# Side-chain replacements in an antibody Fv directed at HypA

The target is the hydrogenase maturation nickel metallochaperone HypA from an unclassified Microbacterium.

Target sequence: MSRNVQHLDGNALAGVLAELMSTDASSLTITCAHCGAHGDMAEVSVERDAVASIVRCLSCDHTLLVILRDAGGGIRLRFEGTAEIASA

Starting Fv, numbered sequentially along each chain: VH: EVQLQQSGADLVKPGASVKLSCTASGFTITDYSTHWVKQRPEQGLEWIGRIRPEDDIIKYDPKFQGKATITTDTSSNTAYLQLSSLTSEDTAVYYCASIEMRPDRWTEYWGQGTSVTVSS VL: DIQMTQSPASLSASVGETVTITCRASGNIGNMLAWYQQKQGKSPQLLVYSASNLADGVPSRFSGSGSGTQYSLKINSLQPEDFGSYYCQHLYKPPFTFGGGTKLEIK

Predicted structure:
Amino acid sequence: MSRNVQHLDGNALAGVLAELMSTDASSLTITCAHCGAHGDMAEVSVERDAVASIVRCLSCDHTLLVILRDAGGGIRLRFEGTAEIASA
Amino acid sequence: EVQLQQSGADLVKPGASVKLSCTASGFTITDYSTHWVKQRPEQGLEWIGRIRPEDDIIKYDPKFQGKATITTDTSSNTAYLQLSSLTSEDTAVYYCASIEMRPDRWTEYWGQGTSVTVSS
Amino acid sequence: DIQMTQSPASLSASVGETVTITCRASGNIGNMLAWYQQKQGKSPQLLVYSASNLADGVPSRFSGSGSGTQYSLKINSLQPEDFGSYYCQHLYKPPFTFGGGTKLEIK
């Protein structure tokens, strides 16, 4: 059974991250713990389906974090390979 | 001994397909991303694509979409590049490289290259 | 797609001279830049990764620098074995394009 997976960039994260923080998420930078790549959050690769957004490093494809939305509307961030998130 | 051994030179006709191989010795090919690179005679290097076998993530340069197909066979420790609908523009040396990019060290193993000649 | 503009395309220099090769990226590549040396008939060999880190076994007369969109490879005190072709490549986001190359010839 195939899933409907959208392939987006990090601009797609602005809405969900705004629920957790008051800062414009698209102005953040992110550093991959696996390969050390450093870049704009807006440029990361995002694979989104009905339940999760998987955020991947563009350079090495390793998962940076997973964003999950539960049935009650709560948001969980699972960090897998993010070394740093910082303001620009 | 650590190496990537590539298949031998090929002479092929226009319109045919060819499948090039790249076999790892001394390491497990699926522990790395495999890149394929093209070099036409007396020309520069062109990146074709990369496969990350752990997650089956494959990326191509748009110029090679539909031309190139990258696969990996774990049981033979071998990566493959298939080129379809060959033309004279496909005459080149093709390199494979196993690459891991860590912040403190990149590890790269390059194959010796495979010459493909497309002739009428 | 990010394009790499490498200059010069060819360069002649004498043993003992210092040479500099440059690459300009059409967009920010986060210092995910490699430099390669390729001798005629051989596969490329990594010289520098992450813009400024020397690969294992590379002589200290090689150095990489730069950030953002501007990057350089410097070879101090050029040796006879340094002739050949040099390429930059970014590994920031696909496609991971190469610069056009620099052919370094010893005078």
């Amino acid at each position: 059974m195939s899933r409907n997976v959208q392939h987006l960039d990090g601009n797609a994260l602005a809405g969900v991250l705004a629920e957790l923080m008051s800062t414009d998420a698209s102005s953040l930078t992110i550093t991959c713990a696996h390969c050390g790549a450093h870049g704009d959050m807006a440029e990361v690769s995002v694979e989104r389906d009905a339940v999760a957004s998987i955020v991947r490093c563009l350079s090495c494809d390793h998962t940076l974090l997973v964003i999950l939305r539960d049935a009650g509307g709560g948001i969980r961030l699972r960090f897998e390979g993010t070394a740093e998130i910082a303001s620009a | 001994e650590v190496q990537l051994q590539q298949s031998g030179a090929d002479l092929v006709k226009p319109g045919a397909s060819v499948k090039l191989s790249c076999t790892a010795s001394g390491f497990t090919i699926t522990d790395y991303s495999t890149h394929w690179v093209k070099q036409r005679p007396e020309q520069g290097l062109e990146w074709i694509g990369r496969i990350r076998p752990e997650d089956d993530i494959i990326k191509y340069d748009p110029k090679f979409q539909g031309k190139a197909t990258i696969t990996t066979d774990t049981s033979s420790n071998t990566a493959y590049l298939q080129l379809s609908s060959l033309t004279s523009e496909d005459t080149a040396v093709y390199y494979c490289a196993s690459i891991e990019m860590r912040p403190d060290r990149w590890t790269e193993y390059w194959g010796q290259g495979t010459s493909v000649t497309v002739s009428s | 797609d990010i394009q790499m503009t490498q200059s010069p395309a060819s360069l002649s220099a004498s043993v003992g001279e210092t040479v500099t090769i440059t690459c300009r990226a059409s967009g920010n590549i986060g210092n995910m830049l490699a430099w390669y040396q390729q001798k005629q008939g051989k596969s490329p060999q990594l010289l520098v990764y992450s813009a400024s880190n020397l690969a294992d076994g590379v002589p200290s007369r090689f150095s990489g620098s730069g950030s953002g969109t501007q990057y350089s490879l410097k070879i101090n005190s050029l040796q006879p074995e340094d002739f050949g072709s040099y390429y930059c490549q970014h590994l920031y986001k696909p496609p991971f394009t190469f610069g056009g190359g620099t052919k370094l010839e010893i005078k």

All structures and binding effects described here are computed predictions rather than measurements.

Step 1. Heavy-chain I57T, in CDR-H2, is computed to be unfavorable relative to the starting design. Isoleucine rests against target Arg56 and Asp61, whereas threonine only grazes Asp61, and heavy-chain Lys59 loses its salt bridge to that aspartate. A nonpolar side chain probably covers this patch better than a small polar one.

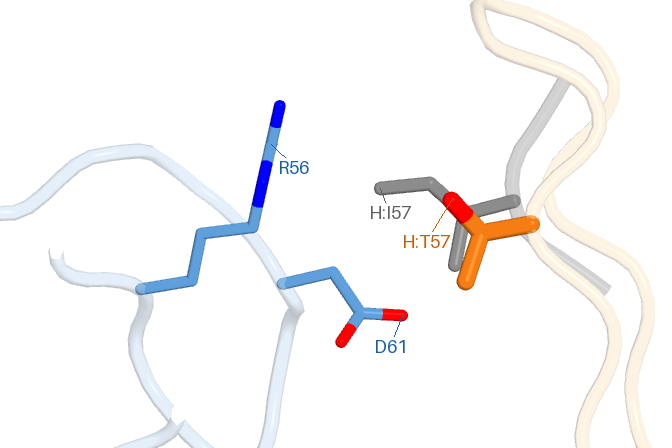
Heavy-chain I57T beside target Arg56 and Asp61, with the old side chain gray, the new one orange and target residues blue. Dashes in these pictures mark polar contacts in a single prediction; only those that persist from model to model count as bonds in the text.

Step 2. With heavy-chain M101W, in CDR-H3, the Fv is predicted to bind more weakly. Both side chains lie against target Ser59 and Cys60, so the contacts do not explain the loss. The rigid indole may be harder to accommodate than flexible methionine.

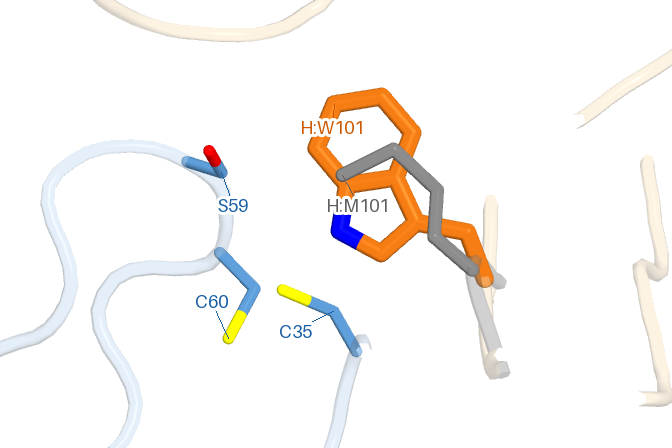
Heavy-chain M101W with target Cys35, Ser59 and Cys60.

Step 3. Heavy-chain R52G + I57V + P103I leaves predicted binding about the same, and the starting design stays. Gly52 gives up arginine's contacts with target His62, Val57 packs against target Asp61 but not Arg56, and the heavy-chain Lys59 salt bridge disappears. New hydrogen bonds may compensate, joining the Ile103 backbone to that of target His34, and heavy-chain Arg50 to the target Leu58 backbone.

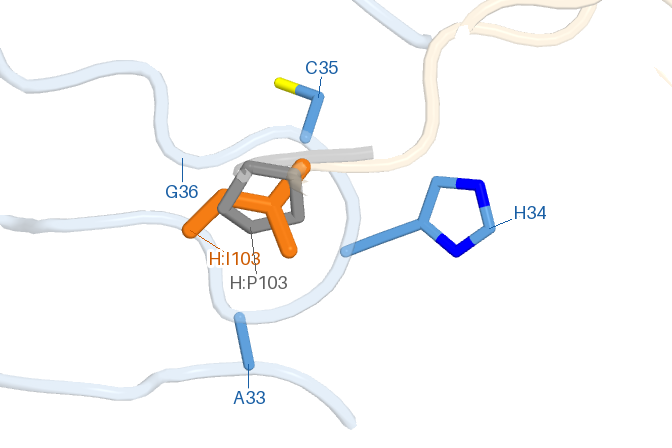
Heavy-chain P103I with target His34, Cys35 and Gly36.

Step 4. Heavy-chain M101L is computed to be roughly neutral and is not kept. Leucine only brushes target His34, Cys35 and Ser59, which suggests that methionine's closer fit against target Ser59 and Cys60 contributes little.

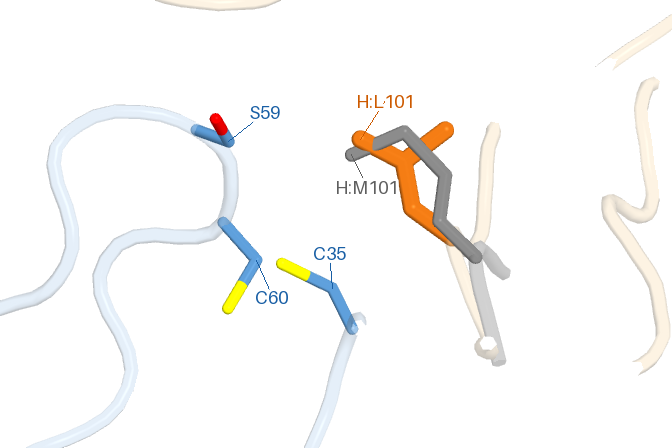
Heavy-chain M101L with target Cys35, Ser59 and Cys60.

Step 5. Light-chain F96S, in CDR-L3, outperforms the starting design in silico and becomes the running best. Phenylalanine leans on target Ser59, while serine makes no lasting target contact. Light-chain Leu91 loses its backbone hydrogen bond to Ser59, but heavy-chain Arg50 now bonds to the target Leu58 backbone and heavy-chain Asp55 packs against target Arg56. Removing the ring may let neighboring loops settle more comfortably.

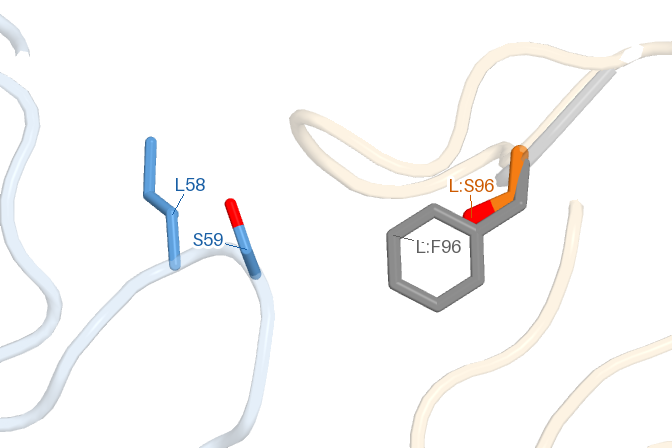
Light-chain F96S with target Leu58 and Ser59.

Step 6. The variant with heavy-chain D55Y + light-chain M32W + light-chain K93V is expected to be a much weaker binder than the running best. It cannot be placed reliably on the target, so its contacts are unknown. Beforehand, Asp55 pairs with target Arg56, Lys93 pairs with target Glu43, and Met32 covers target Ala37. Removing those complementary charges is a plausible cause, though no replacement is tested alone.

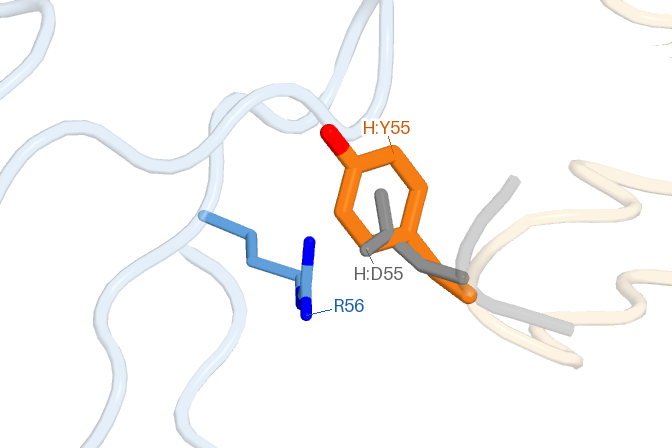
Heavy-chain D55Y near target Arg56, with the variant laid onto the earlier design's pose.

Step 7. Heavy-chain R52K + I57L + K59L is computed to be strongly unfavorable. Lys52 and Leu57 both settle against target Asp61, abandoning target His62 and Arg56 respectively, while Leu59 cannot form lysine's salt bridge to Asp61. The losses may add up, but their shares cannot be separated.

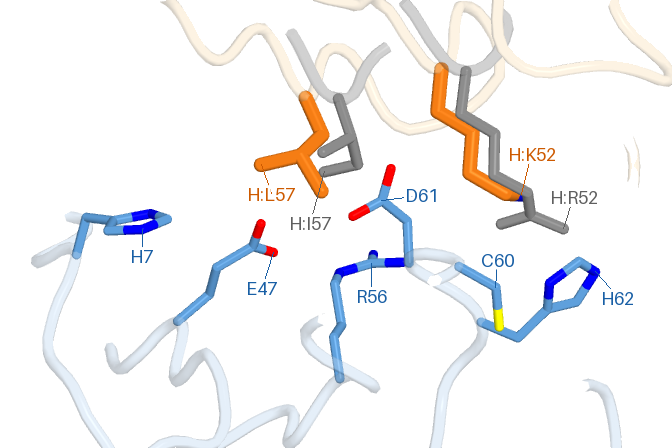
Heavy-chain R52K + I57L with target Arg56, Asp61 and His62.

Step 8. Heavy-chain R50G + heavy-chain R52E + light-chain Y92I underperforms severely in silico. No dependable binding arrangement emerges. In the running best, Arg50 forms a salt bridge with target Asp61, Arg52 hydrogen-bonds to target His62, and Tyr92 bonds to target Glu43 and Ser59. Removing both arginines and adding an acid probably makes CDR-H2 a poor partner for Asp61.

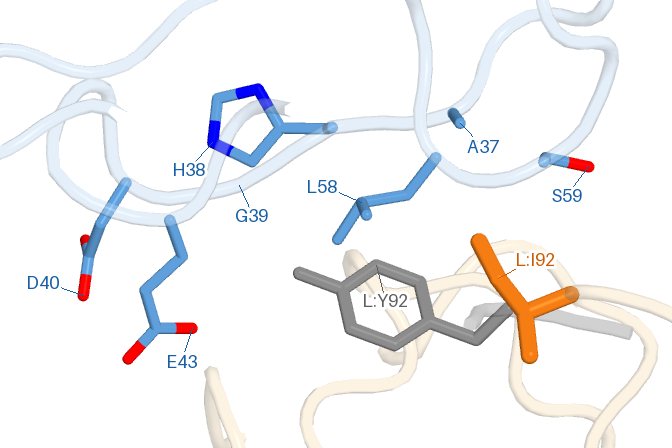
Light-chain Y92I with target Gly39, Glu43 and Ser59.

Step 9. Heavy-chain R50Y is predicted to weaken binding. Tyrosine touches target Asp61 and hydrogen-bonds to it, but arginine's salt bridge and its bond to the target Leu58 backbone are gone, as is the heavy-chain Lys59 salt bridge. A neutral donor seems an incomplete substitute for guanidinium, which engages carboxylate and backbone together.

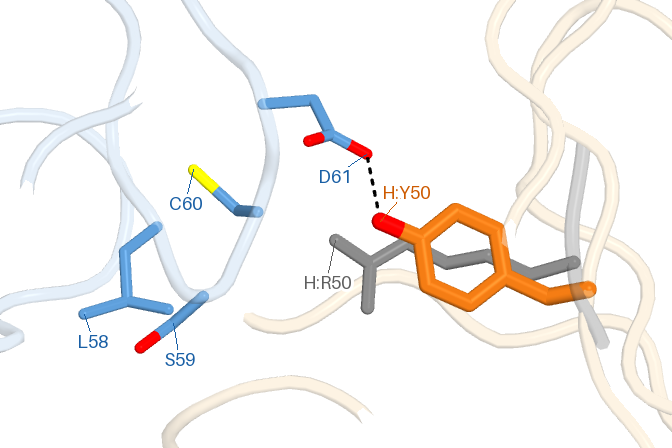
Heavy-chain R50Y with target Leu58 and Asp61.

Step 10. Heavy-chain R52D + heavy-chain P103A + light-chain L91F underperforms the running best in silico. Asp52 trades contact with target His62 for a place beside target Asp61, where like charges probably repel, and packing by heavy-chain Asp55 and Ile57 diminishes. Backbone hydrogen bonds from Ala103 to target His34 and from Phe91 to target Ser59 apparently fail to compensate.

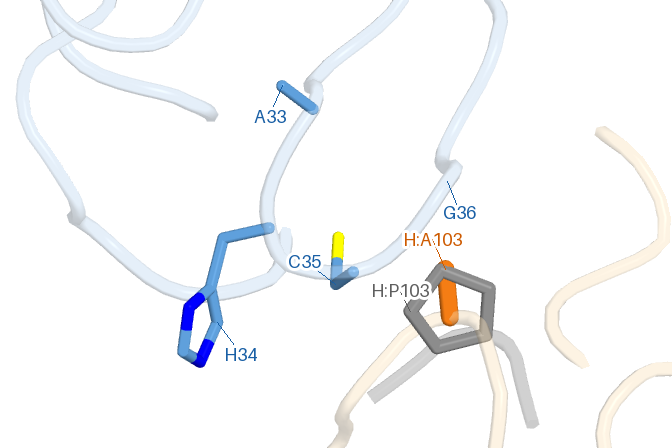
Heavy-chain P103A with target His34, Cys35 and Gly36.

Step 11. Heavy-chain P103S makes little difference to predicted binding and is not carried forward. Proline lies along target His34, Cys35 and Gly36, whereas serine keeps the Cys35 contact and forms a backbone hydrogen bond with His34. The heavy-chain Lys59 salt bridge also disappears, suggesting that it is dispensable.

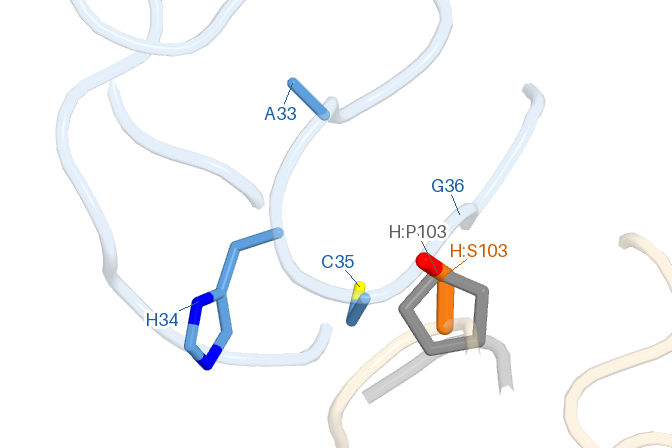
Heavy-chain P103S with target His34, Cys35 and Gly36.

Step 12. With heavy-chain R50D + heavy-chain R52N + light-chain Y92T, the Fv is predicted to bind far more weakly. Its position on the target is too uncertain to assign contacts. An acid replaces the arginine that pairs with target Asp61, making repulsion plausible, but the side chains that bond to target His62 and Glu43 are replaced too.

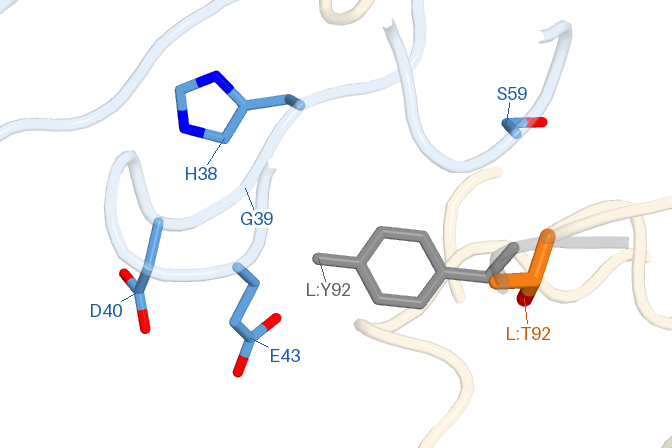
Light-chain Y92T with target Gly39, Glu43 and Ser59.

Step 13. Light-chain P94F is computed to be highly unfavorable. Either residue only skims target Leu58, although heavy-chain Arg50 loses its hydrogen bond to that leucine's backbone. Direct contacts hardly explain so large an effect, and proline's constrained backbone may instead hold CDR-L3 in shape.

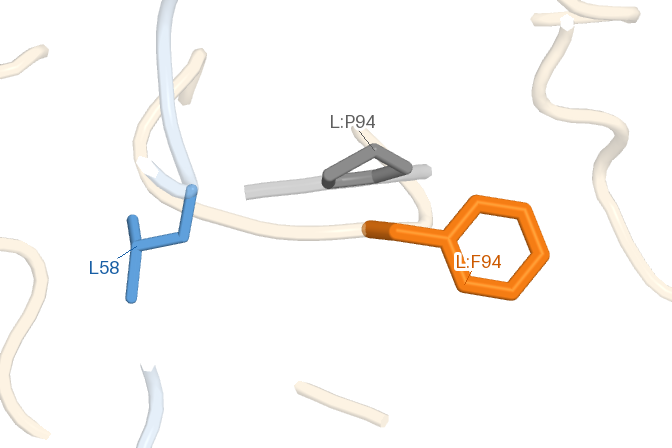
Light-chain P94F with target Leu58.

Step 14. Heavy-chain R102W is expected to give a much weaker binder. Arginine makes only glancing contact with target His34 and Cys35, and tryptophan with His34, so the contacts leave the result unexplained. An effect on CDR-H3 conformation or charge is possible.

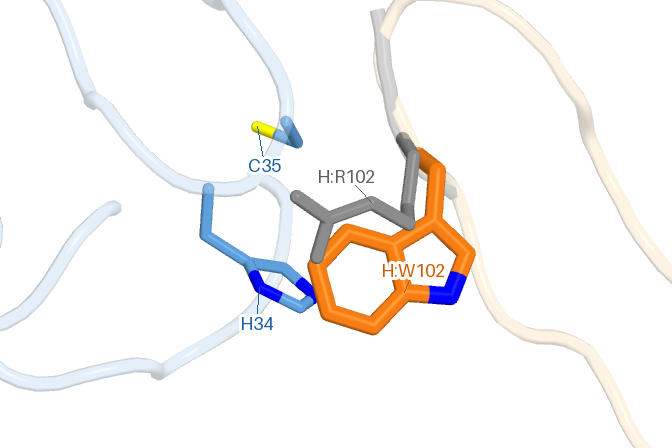
Heavy-chain R102W with target His34 and Cys35.

Step 15. Heavy-chain I57R + heavy-chain R102Y + light-chain Y92N underperforms by a wide margin in silico. Arg57 gains salt bridges to target Glu47 and Asp61 but approaches the like-charged target Arg56, while Tyr102 rests on target His34. Asn92 loses tyrosine's hydrogen bonds to target Glu43 and Ser59, and heavy-chain Arg52, Asp55 and Lys59 also lose contacts. New ion pairs apparently cannot offset such broad disruption.

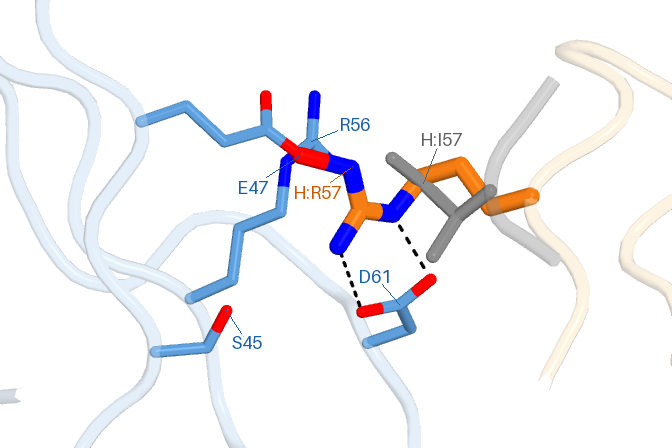
Heavy-chain I57R with target Glu47, Arg56 and Asp61.

Step 16. Heavy-chain R50H + heavy-chain I57H + light-chain P94R is computed to be very unfavorable. His50 scarcely reaches target Asp61, and His57 hydrogen-bonds to it but leaves target Arg56. Arg94 takes over Arg50's links to target Asp61 and Leu58. Supplying those interactions from another loop appears insufficient, perhaps partly because it costs the proline.

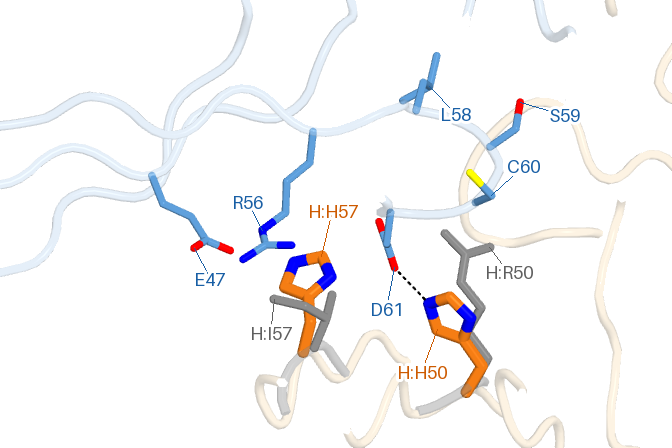
Heavy-chain R50H + I57H with target Arg56, Leu58 and Asp61.

Step 17. With heavy-chain R52Q + heavy-chain K59Y + light-chain L91R, the Fv is predicted to bind more tightly and becomes the running best. Gln52 exchanges target His62 for packing against Asp61 and removes a positive charge near target Arg56. Tyr59 trades a salt bridge for contact with target Leu58, and the Arg91 backbone hydrogen-bonds to target Ser59. Light-chain Tyr92 and Lys93 gain packing against target Glu43, as does light-chain Pro94 against Leu58. Less repulsion and a closer fit may both help, but credit belongs to the combination.

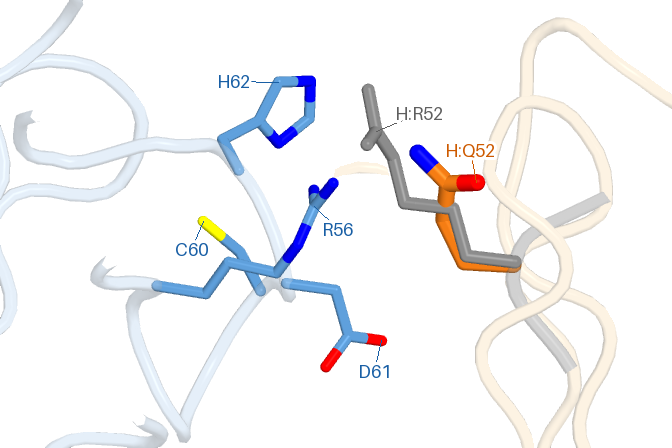
Heavy-chain R52Q with target Arg56, Asp61 and His62.

Step 18. Light-chain P94I greatly underperforms the new running best in silico. Proline sits against target Leu58, while the variant yields no trustworthy bound structure. Since isoleucine is also nonpolar, the likelier loss is proline's control of loop geometry, consistent with step 13.

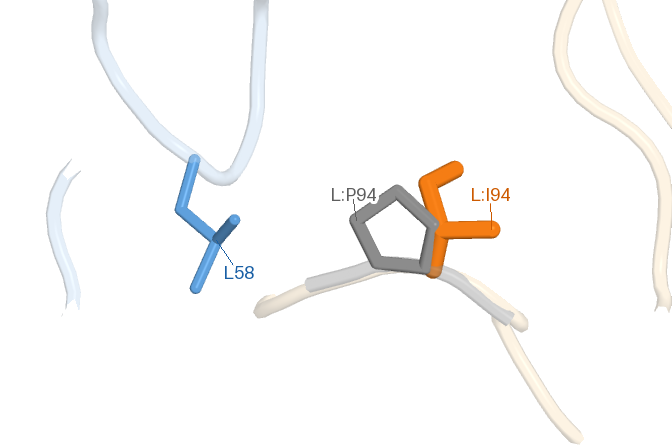
Light-chain P94I with target Leu58.

The best design overall comes from step 17 and carries heavy-chain R52Q + K59Y with light-chain L91R + F96S. It is expected to be a stronger binder than the starting Fv, and confidence in its modelled interface is moderate.

Final sequence: VH: EVQLQQSGADLVKPGASVKLSCTASGFTITDYSTHWVKQRPEQGLEWIGRIQPEDDIIYYDPKFQGKATITTDTSSNTAYLQLSSLTSEDTAVYYCASIEMRPDRWTEYWGQGTSVTVSS VL: DIQMTQSPASLSASVGETVTITCRASGNIGNMLAWYQQKQGKSPQLLVYSASNLADGVPSRFSGSGSGTQYSLKINSLQPEDFGSYYCQHRYKPPSTFGGGTKLEIK

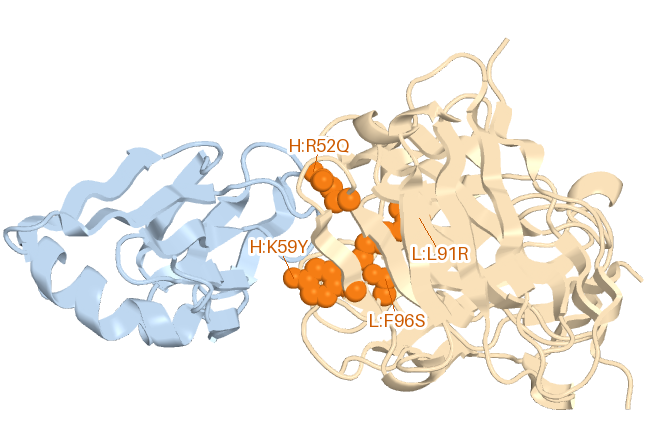
The final complex, with the target pale blue, the binder pale orange and side chains that differ from the start as orange spheres.

The predictions favor a binder that grips the target from Arg56 to Asp61 with matched charges and close packing. On the heavy chain, that means Arg50 for target Asp61 and the Leu58 backbone, acidic Asp55 for target Arg56, and nonpolar Ile57 across both charged residues. On the light chain, they favor aromatic Tyr92 against target Gly39 and Glu43 with its backbone bonded to Ser59, basic Lys93 for Glu43, and a small serine at position 96. Neutral heavy-chain Gln52, aromatic heavy-chain Tyr59 and light-chain Arg91 are favored as a set. Support for Asp55, Tyr92 and Lys93 likewise comes only from combined replacements.

Heavy-chain position 103 tolerates serine and position 101 tolerates leucine, without predicted gain. The predictions disfavor acids at heavy-chain positions 50 and 52, near target Asp61, and tryptophan at heavy-chain positions 101 and 102. They also favor keeping light-chain Pro94 and heavy-chain Arg102, which appear to matter far more than their sparse contacts suggest.